The target is a BrnT family toxin from Polynucleobacter tropicus.

Target sequence: MDFEWDLAKSNACRNSRNFDFAYVIAIFVDPTLLVEHDQRWDYGEERFRALGIVEGKVYVVVFTRRDKAIRIISARRANGMEVKRYEKNSSSQR

Starting minibinder sequence: MAFLELARLASRVLRPFGDDDDDVDVRFSERPIAEGLSVFRFRIRINDEDEYEFEIIVPDDPRRRARERRLRRLLRRLLRRVRRRRRR

In silico complex, binder last:
Amino acid sequence: MDFEWDLAKSNACRNSRNFDFAYVIAIFVDPTLLVEHDQRWDYGEERFRALGIVEGKVYVVVFTRRDKAIRIISARRANGMEVKRYEKNSSSQR
Amino acid sequence: MAFLELARLASRVLRPFGDDDDDVDVRFSERPIAEGLSVFRFRIRINDEDEYEFEIIVPDDPRRRARERRLRRLLRRLLRRVRRRRRR
């Protein structure tokens, strides 16, 4: 299990949102993690969006795959609609 | 999970590198090597020029403070080496 990121981007997230990338990668051990292909951004690089829970809160993490590593691109708290989507997915998998 | 705790600790210690003008990439990995033992690896790459990689063998389980102290010591040593080279 390999993770990587730009350190300055992780610091910026911490400064503006009060969590960093090292905290939020805990979503990847969430057994009900919801992962979607993210087509909004770049035709030359596959990006994915993960909705997962850490300490009772749902986060959205954008990542790409590089070699065998997950590269974290950005992270934020999930909004209300995203929480509902996560909760529906979590319930159907229980 | 030992990996998440070690990654969080390493990220806190490395944070000052991200406040510089340098482009700094970090990578963390964990690989099991025997029952109850893992290798935690971290790599720091600065401006696509310098790369530093460290490994630490850790028990999967219980001595969080000992792992924390050992990792902090290694990371401080890394920081001193990197800063000395960058000032040449």

All structures and binding effects described here are predicted by computation, and none is measured in an experiment.

## Mutant 1: L14A/G36R

L14A/G36R underperforms the starting design in silico by a wide margin. Binder L14, in the first helix, only grazes target L7, and binder G36 lies in a loop with no lasting target contact. The mutant cannot be placed reliably on the target. Shortening the leucine may loosen the binder's own packing, and replacing glycine may strain the loop, but the two effects cannot be separated.

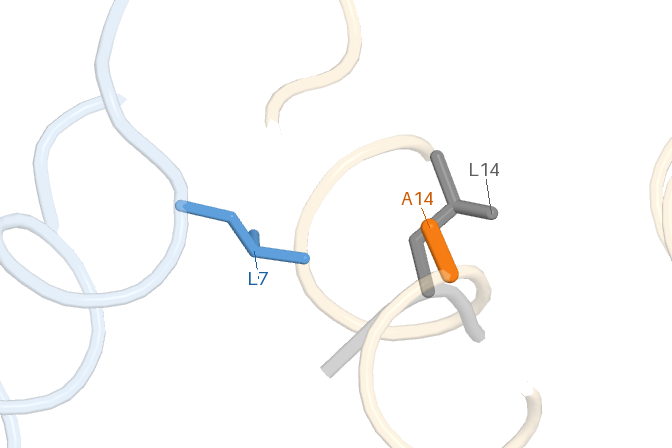
L14A beside target L7, with the old side chain in gray, the new one in orange and the target residue in blue. Dashes in these pictures mark polar contacts in a single prediction; only those that persist from model to model count as bonds in the text.

## Mutant 2: E30D

E30D gives a large predicted loss. Binder E30, in the first strand, brushes target M1. Aspartate keeps the negative charge and is one methylene shorter, yet no convincing complex emerges. So faint an original contact does not explain the result.

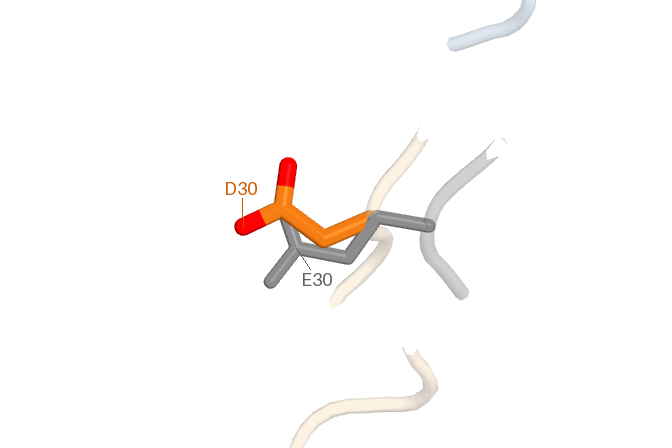
E30D, with no target residue near enough to be drawn.

## Mutant 3: D61S

D61S is expected to be a much weaker binder. Binder D61 sits in a loop without a consistent target partner, but with serine there the binding geometry becomes uncertain. The interface contacts offer no explanation.

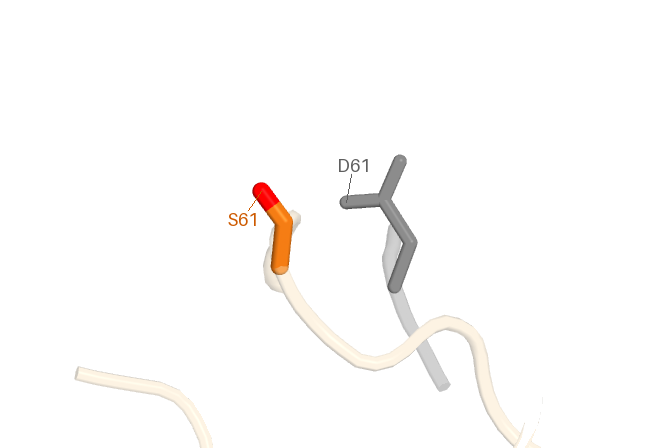
D61S, with no target residue in drawing range.

## Mutant 4: R15E

R15E brings a large predicted loss. Binder R15, in the first helix, hydrogen-bonds through its backbone to target N11 and rests against target R14, despite their shared positive charge. Glutamate might seem a better partner for that arginine, but it keeps no stable target contact. The binder shifts, and its R27 loses a salt bridge to target D2. Packing by the long arginine side chain may matter more here than the nearby like charge.

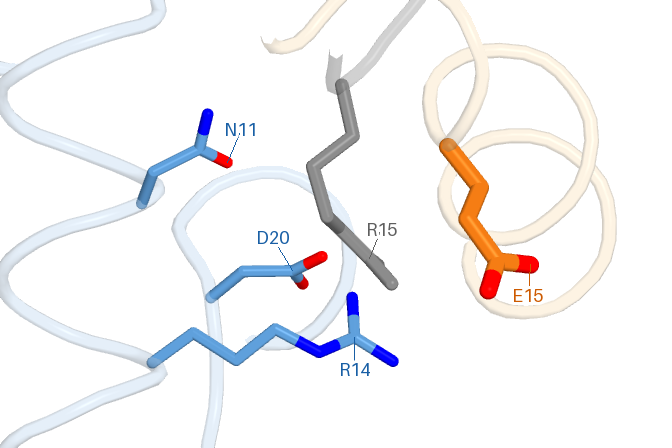
R15E with target N11, R14 and D20.

## Mutant 5: R8F

In silico, R8F underperforms badly. Binder R8, in the first helix, lies against target A22 and Y23 and hydrogen-bonds to the backbone of the latter. Phenylalanine offers a packing surface, but its rigid ring cannot donate that bond, which may be why the mutant has no dependable placement.

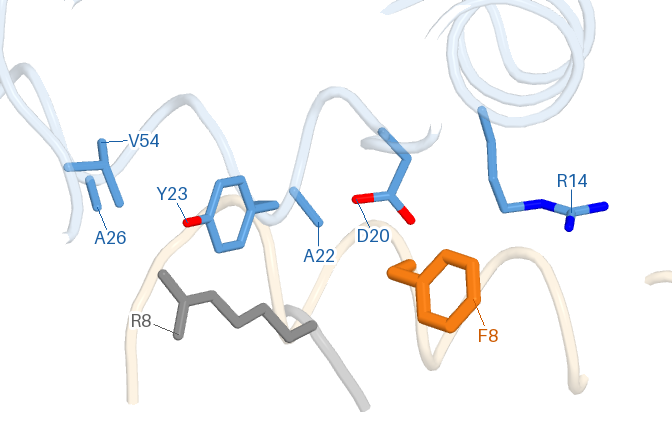
R8F among target residues including A22, Y23 and A26.

## Mutant 6: R27Y

For R27Y, the predicted loss is large. Binder R27, in the first strand, forms salt bridges with target D2 and E4 and also leans on that glutamate. With tyrosine, the complex is no longer well defined. The likely reason is that a neutral ring cannot complement this acidic pair as arginine does.

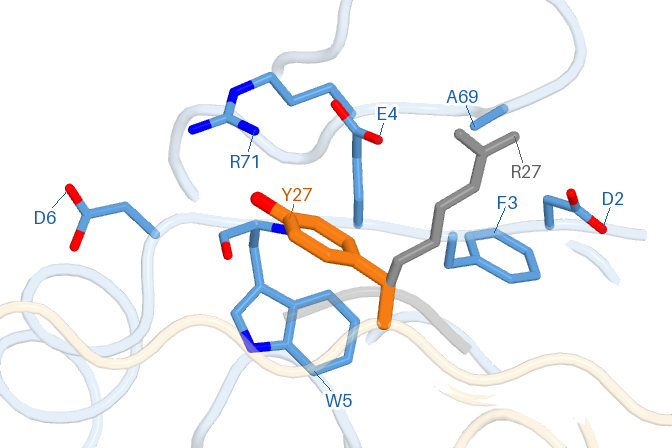
R27Y with nearby target residues, including D2, E4 and R71.

## Mutant 7: P62E

P62E outperforms the starting design in silico. Position 62 lies in a binder loop, where neither proline nor glutamate holds a target contact, so the contacts do not explain the gain. Freeing the backbone from proline's ring, or adding a charge, might help indirectly. P62E is carried forward, and this mutant becomes the working design.

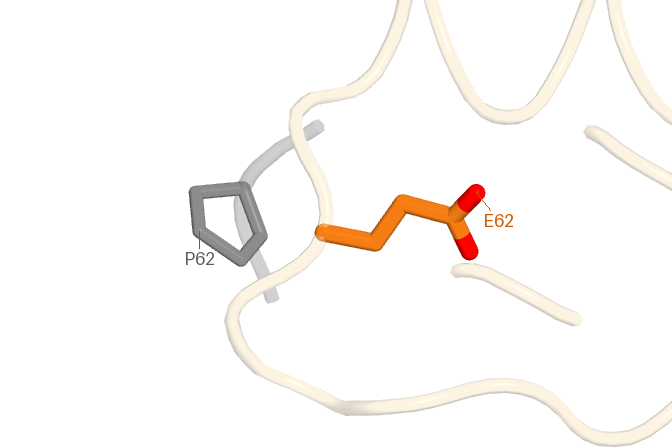
P62E, with no target residue close enough to show.

## Mutant 8: V26Y/F28V

V26Y/F28V is expected to be a far weaker binder than the working design. Both positions belong to the binder's first strand, which pairs with a target strand: V26 makes backbone hydrogen bonds with target W5, and F28 with target F3. Both side chains press against target W5, and the valine also meets target L7.

The mutant finds no reliable binding arrangement. Backbone pairing needs side chains that fit alongside it, and enlarging one while shrinking the other may spoil that fit. Either change could be responsible.

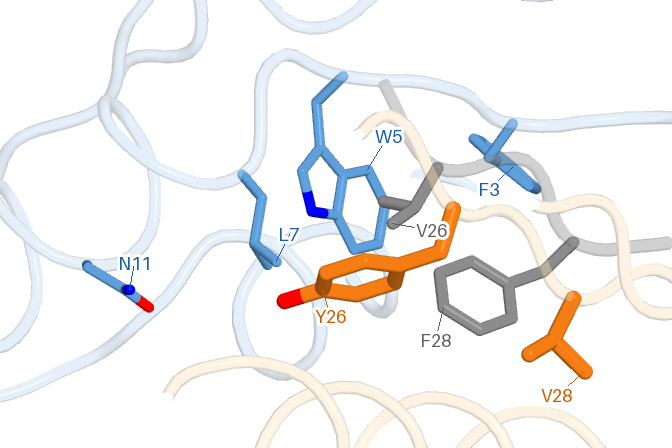
V26Y/F28V with target F3, W5, L7 and N11.

## Mutant 9: D19E

D19E underperforms heavily in silico. Binder D19, in the first helix, makes only glancing contact with target N11, and the longer glutamate does the same. With charge and contact preserved, the interface gives no clear reason for the loss.

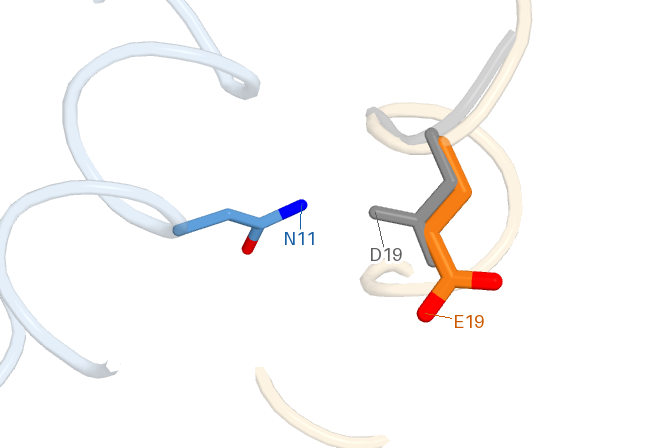
D19E next to target N11.

## Mutant 10: R45T/L75I

R45T/L75I gives a predicted loss. Binder R45 is in the second strand and L75 in the second helix, and neither position steadily engages the target before or after. The contacts leave this unexplained, although either change could affect the binder's own fold.

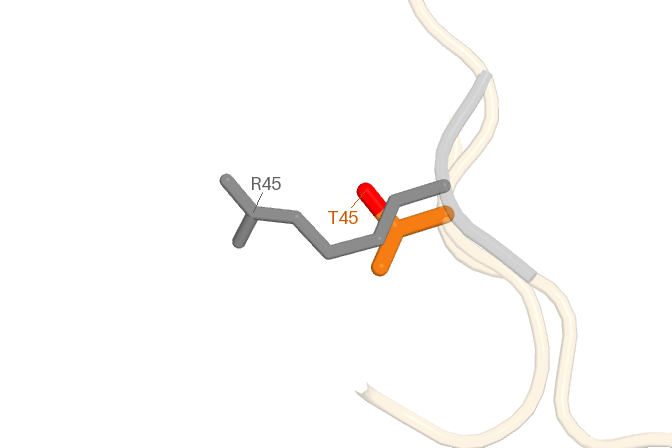
R45T, with no target residue close enough to appear.

## Mutant 11: V24S

V24S is expected to be a much weaker binder. Binder V24, in the first strand, pairs its backbone with target L7 and nestles against that leucine. Serine could in principle keep the backbone bonding, yet the mutant's position on the target is uncertain. This suggests that the strand needs hydrophobic support that a small polar side chain cannot supply.

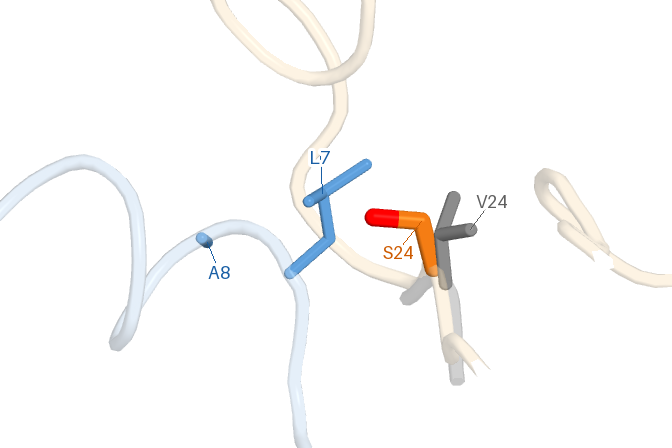
V24S with target L7 and A8.

## Mutant 12: S11K

A large predicted loss follows from S11K. Binder S11, in the first helix, lightly touches target W5, D20 and A22. Lysine might be expected to pair with the aspartate, but no credible complex results. There may be too little room here for a long, charged side chain.

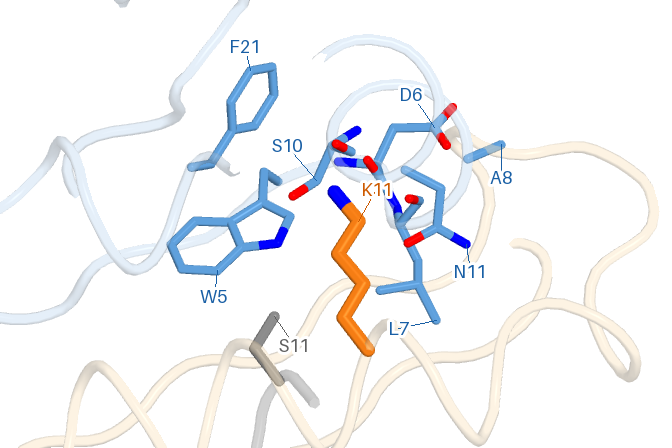
S11K among target residues including W5, L7, S10 and N11.

## Mutant 13: F3Y/F17L

F3Y/F17L strongly underperforms the working design in silico. Both changes are in the first helix. Binder F3 packs against target F3 and I25, whereas tyrosine retains only the contact with target F3. Binder position 17 skims target L7 with either side chain. The added hydroxyl may suit the hydrophobic patch poorly, although this pair does not isolate its effect.

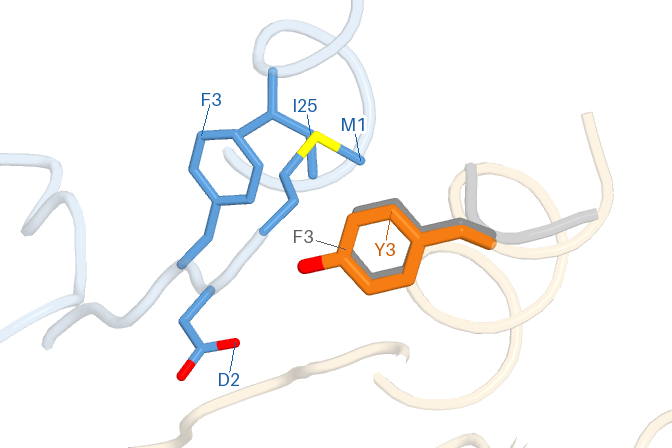
F3Y with target M1, D2, F3 and I25.

## Mutant 14: V24I/V26D

V24I/V26D produces a large predicted loss. The two binder valines pair with the target strand and together cover target W5 and L7; the mutant cannot be positioned with any certainty. Isoleucine adds a little bulk, while aspartate brings a charge to a hydrophobic surface. Burying that charge is a plausible cost, but neither change is tested alone.

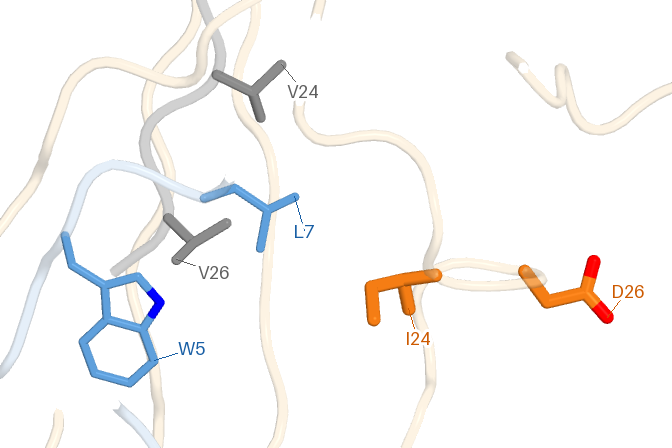
V24I/V26D beside target W5 and L7.

## Mutant 15: L37A

L37A performs on a par with the working design in silico. Binder position 37, in the second strand, has no persistent target contact as leucine or alanine, which fits the neutral result. The change is not kept, so the working design still carries only P62E.

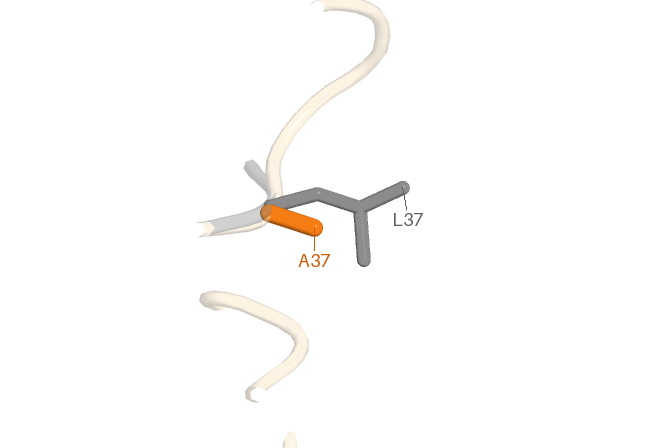
L37A, with no target residue near enough to show.

## Mutant 16: V26M/R27W

V26M/R27W is expected to be a far weaker binder. Methionine keeps the backbone pairing with target W5 and the packing against target L7, but no longer packs against the target tryptophan. Binder W27 lies on target D2 and E4 without arginine's salt bridges.

Nearby, binder S29 trades packing against target D2 for a hydrogen bond, and binder R31 gains a salt bridge to the same residue. These additions apparently fail to offset the lost packing and charge pairing, whose separate costs are unknown.

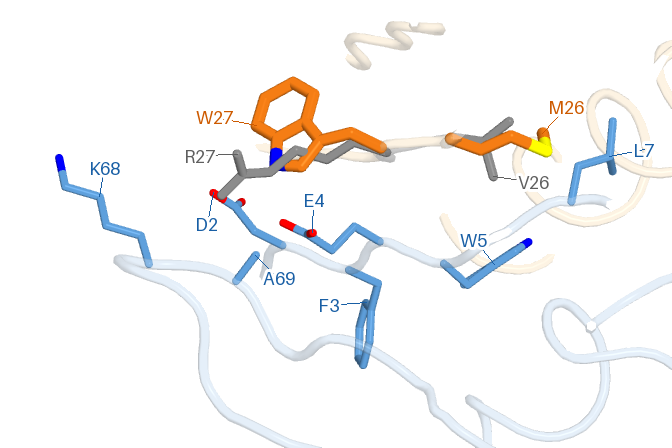
V26M/R27W with target residues including D2, E4, W5 and L7.

## Mutant 17: E30D

E30D, now made alongside P62E, gives a predicted gain. In the working design, binder E30 has no regular target contact. Aspartate pairs backbone to backbone with target M1 and makes a further hydrogen bond to that residue's backbone. Binder M1 and F3 also come to rest against target M1.

The shorter side chain seems to let the strand pairing extend to the target's N-terminus, but only in this context: the same change gives a large predicted loss in mutant 2, without P62E. The contacts do not reveal how the two positions are linked. The working design is now E30D/P62E.

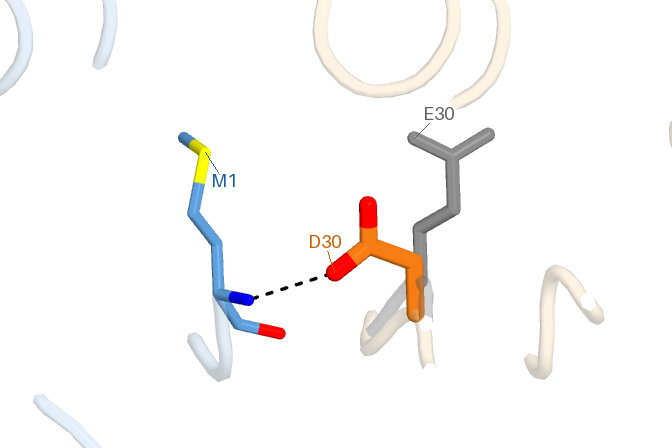
E30D next to target M1.

## Mutant 18: V24Y/V26I

V24Y/V26I underperforms in silico by a large margin. Both changes enlarge binder valines in the paired strand, where they fit against target W5 and L7, and no trustworthy binding geometry remains. Extra bulk may hold the backbones apart, though the milder V26I cannot be judged separately from the tyrosine.

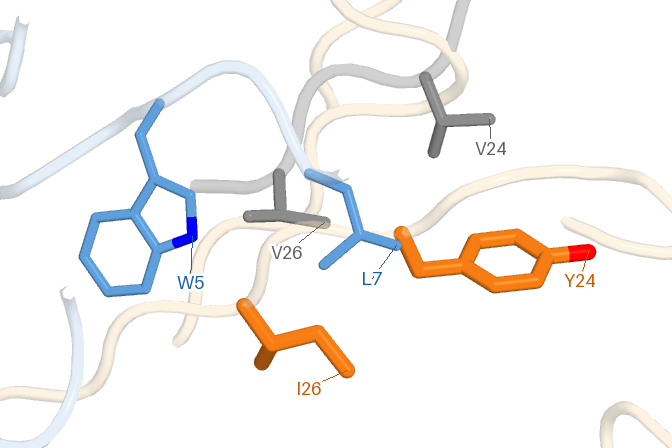
V24Y/V26I with target W5 and L7.

## Mutant 19: F17L/D25Q

F17L/D25Q is expected to be a stronger binder than the working design. Binder position 17, in the first helix, still just grazes target L7. In the first strand, binder D25 gives up a salt bridge to target R71, while glutamine hydrogen-bonds to both target D6 and R71 and packs against the aspartate. Elsewhere, binder R8 regains its hydrogen bond to the backbone of target Y23, and binder D23 approaches the like-charged target D6.

A neutral amide can both donate and accept hydrogen bonds, so it plausibly suits a site presenting both charges. Still, D25Q is not isolated, and F17L appears otherwise only in the losing pair of mutant 13. Both changes are kept.

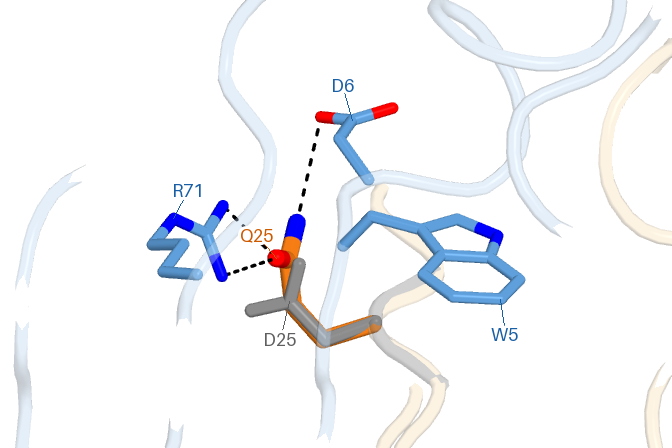
D25Q with target W5, D6 and R71.

## What the target wants

The best design overall is F17L/D25Q/E30D/P62E. It far outperforms the starting design in silico, and its interface is predicted with confidence.

Final sequence: MAFLELARLASRVLRPLGDDDDDVQVRFSDRPIAEGLSVFRFRIRINDEDEYEFEIIVPDDERRRARERRLRRLLRRLLRRVRRRRRR

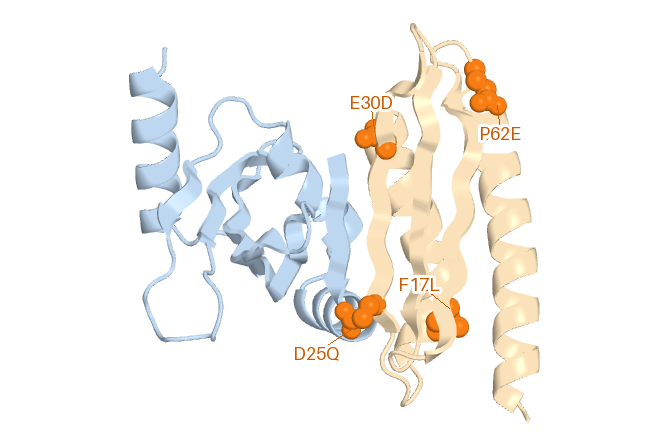
The whole final complex, with the target in pale blue, the binder in pale orange and side chains that differ from the start as orange spheres.

The predictions favor a binder strand paired with the target's N-terminal strand, joining binder V24, V26, F28 and D30 to the backbones of target L7, W5, F3 and M1, respectively. Compact valines at 24 and 26 and an aromatic ring at 28 cover target L7 and W5, although the evidence for 26 and 28 comes only from paired changes. The intervening binder positions are polar: a neutral amide at 25 bridges target D6 and R71, and arginine at 27 meets the acidic target D2 and E4. Aspartate at 30 is favored in the presence of the binder's loop change P62E.

The binder's first helix supplies the other part of the interface. Here the predictions favor hydrophobic F3 and L4 against the patch of target M1, F3, I25 and A26. They also favor arginine at 8 to reach the backbone of target Y23, a small serine at 11 that hydrogen-bonds to target D20, arginine at 15 along target N11 and R14, and aspartate at 19, which hydrogen-bonds to target N11 in the final design.

The predictions argue against aromatic replacements for binder R8 or R27, charge reversal at 15, longer side chains at 11 or 19, and polar or bulky substitutes for the strand valines. Even conservative changes and those away from the interface can carry large predicted losses, so each needs judging in the design that will contain it.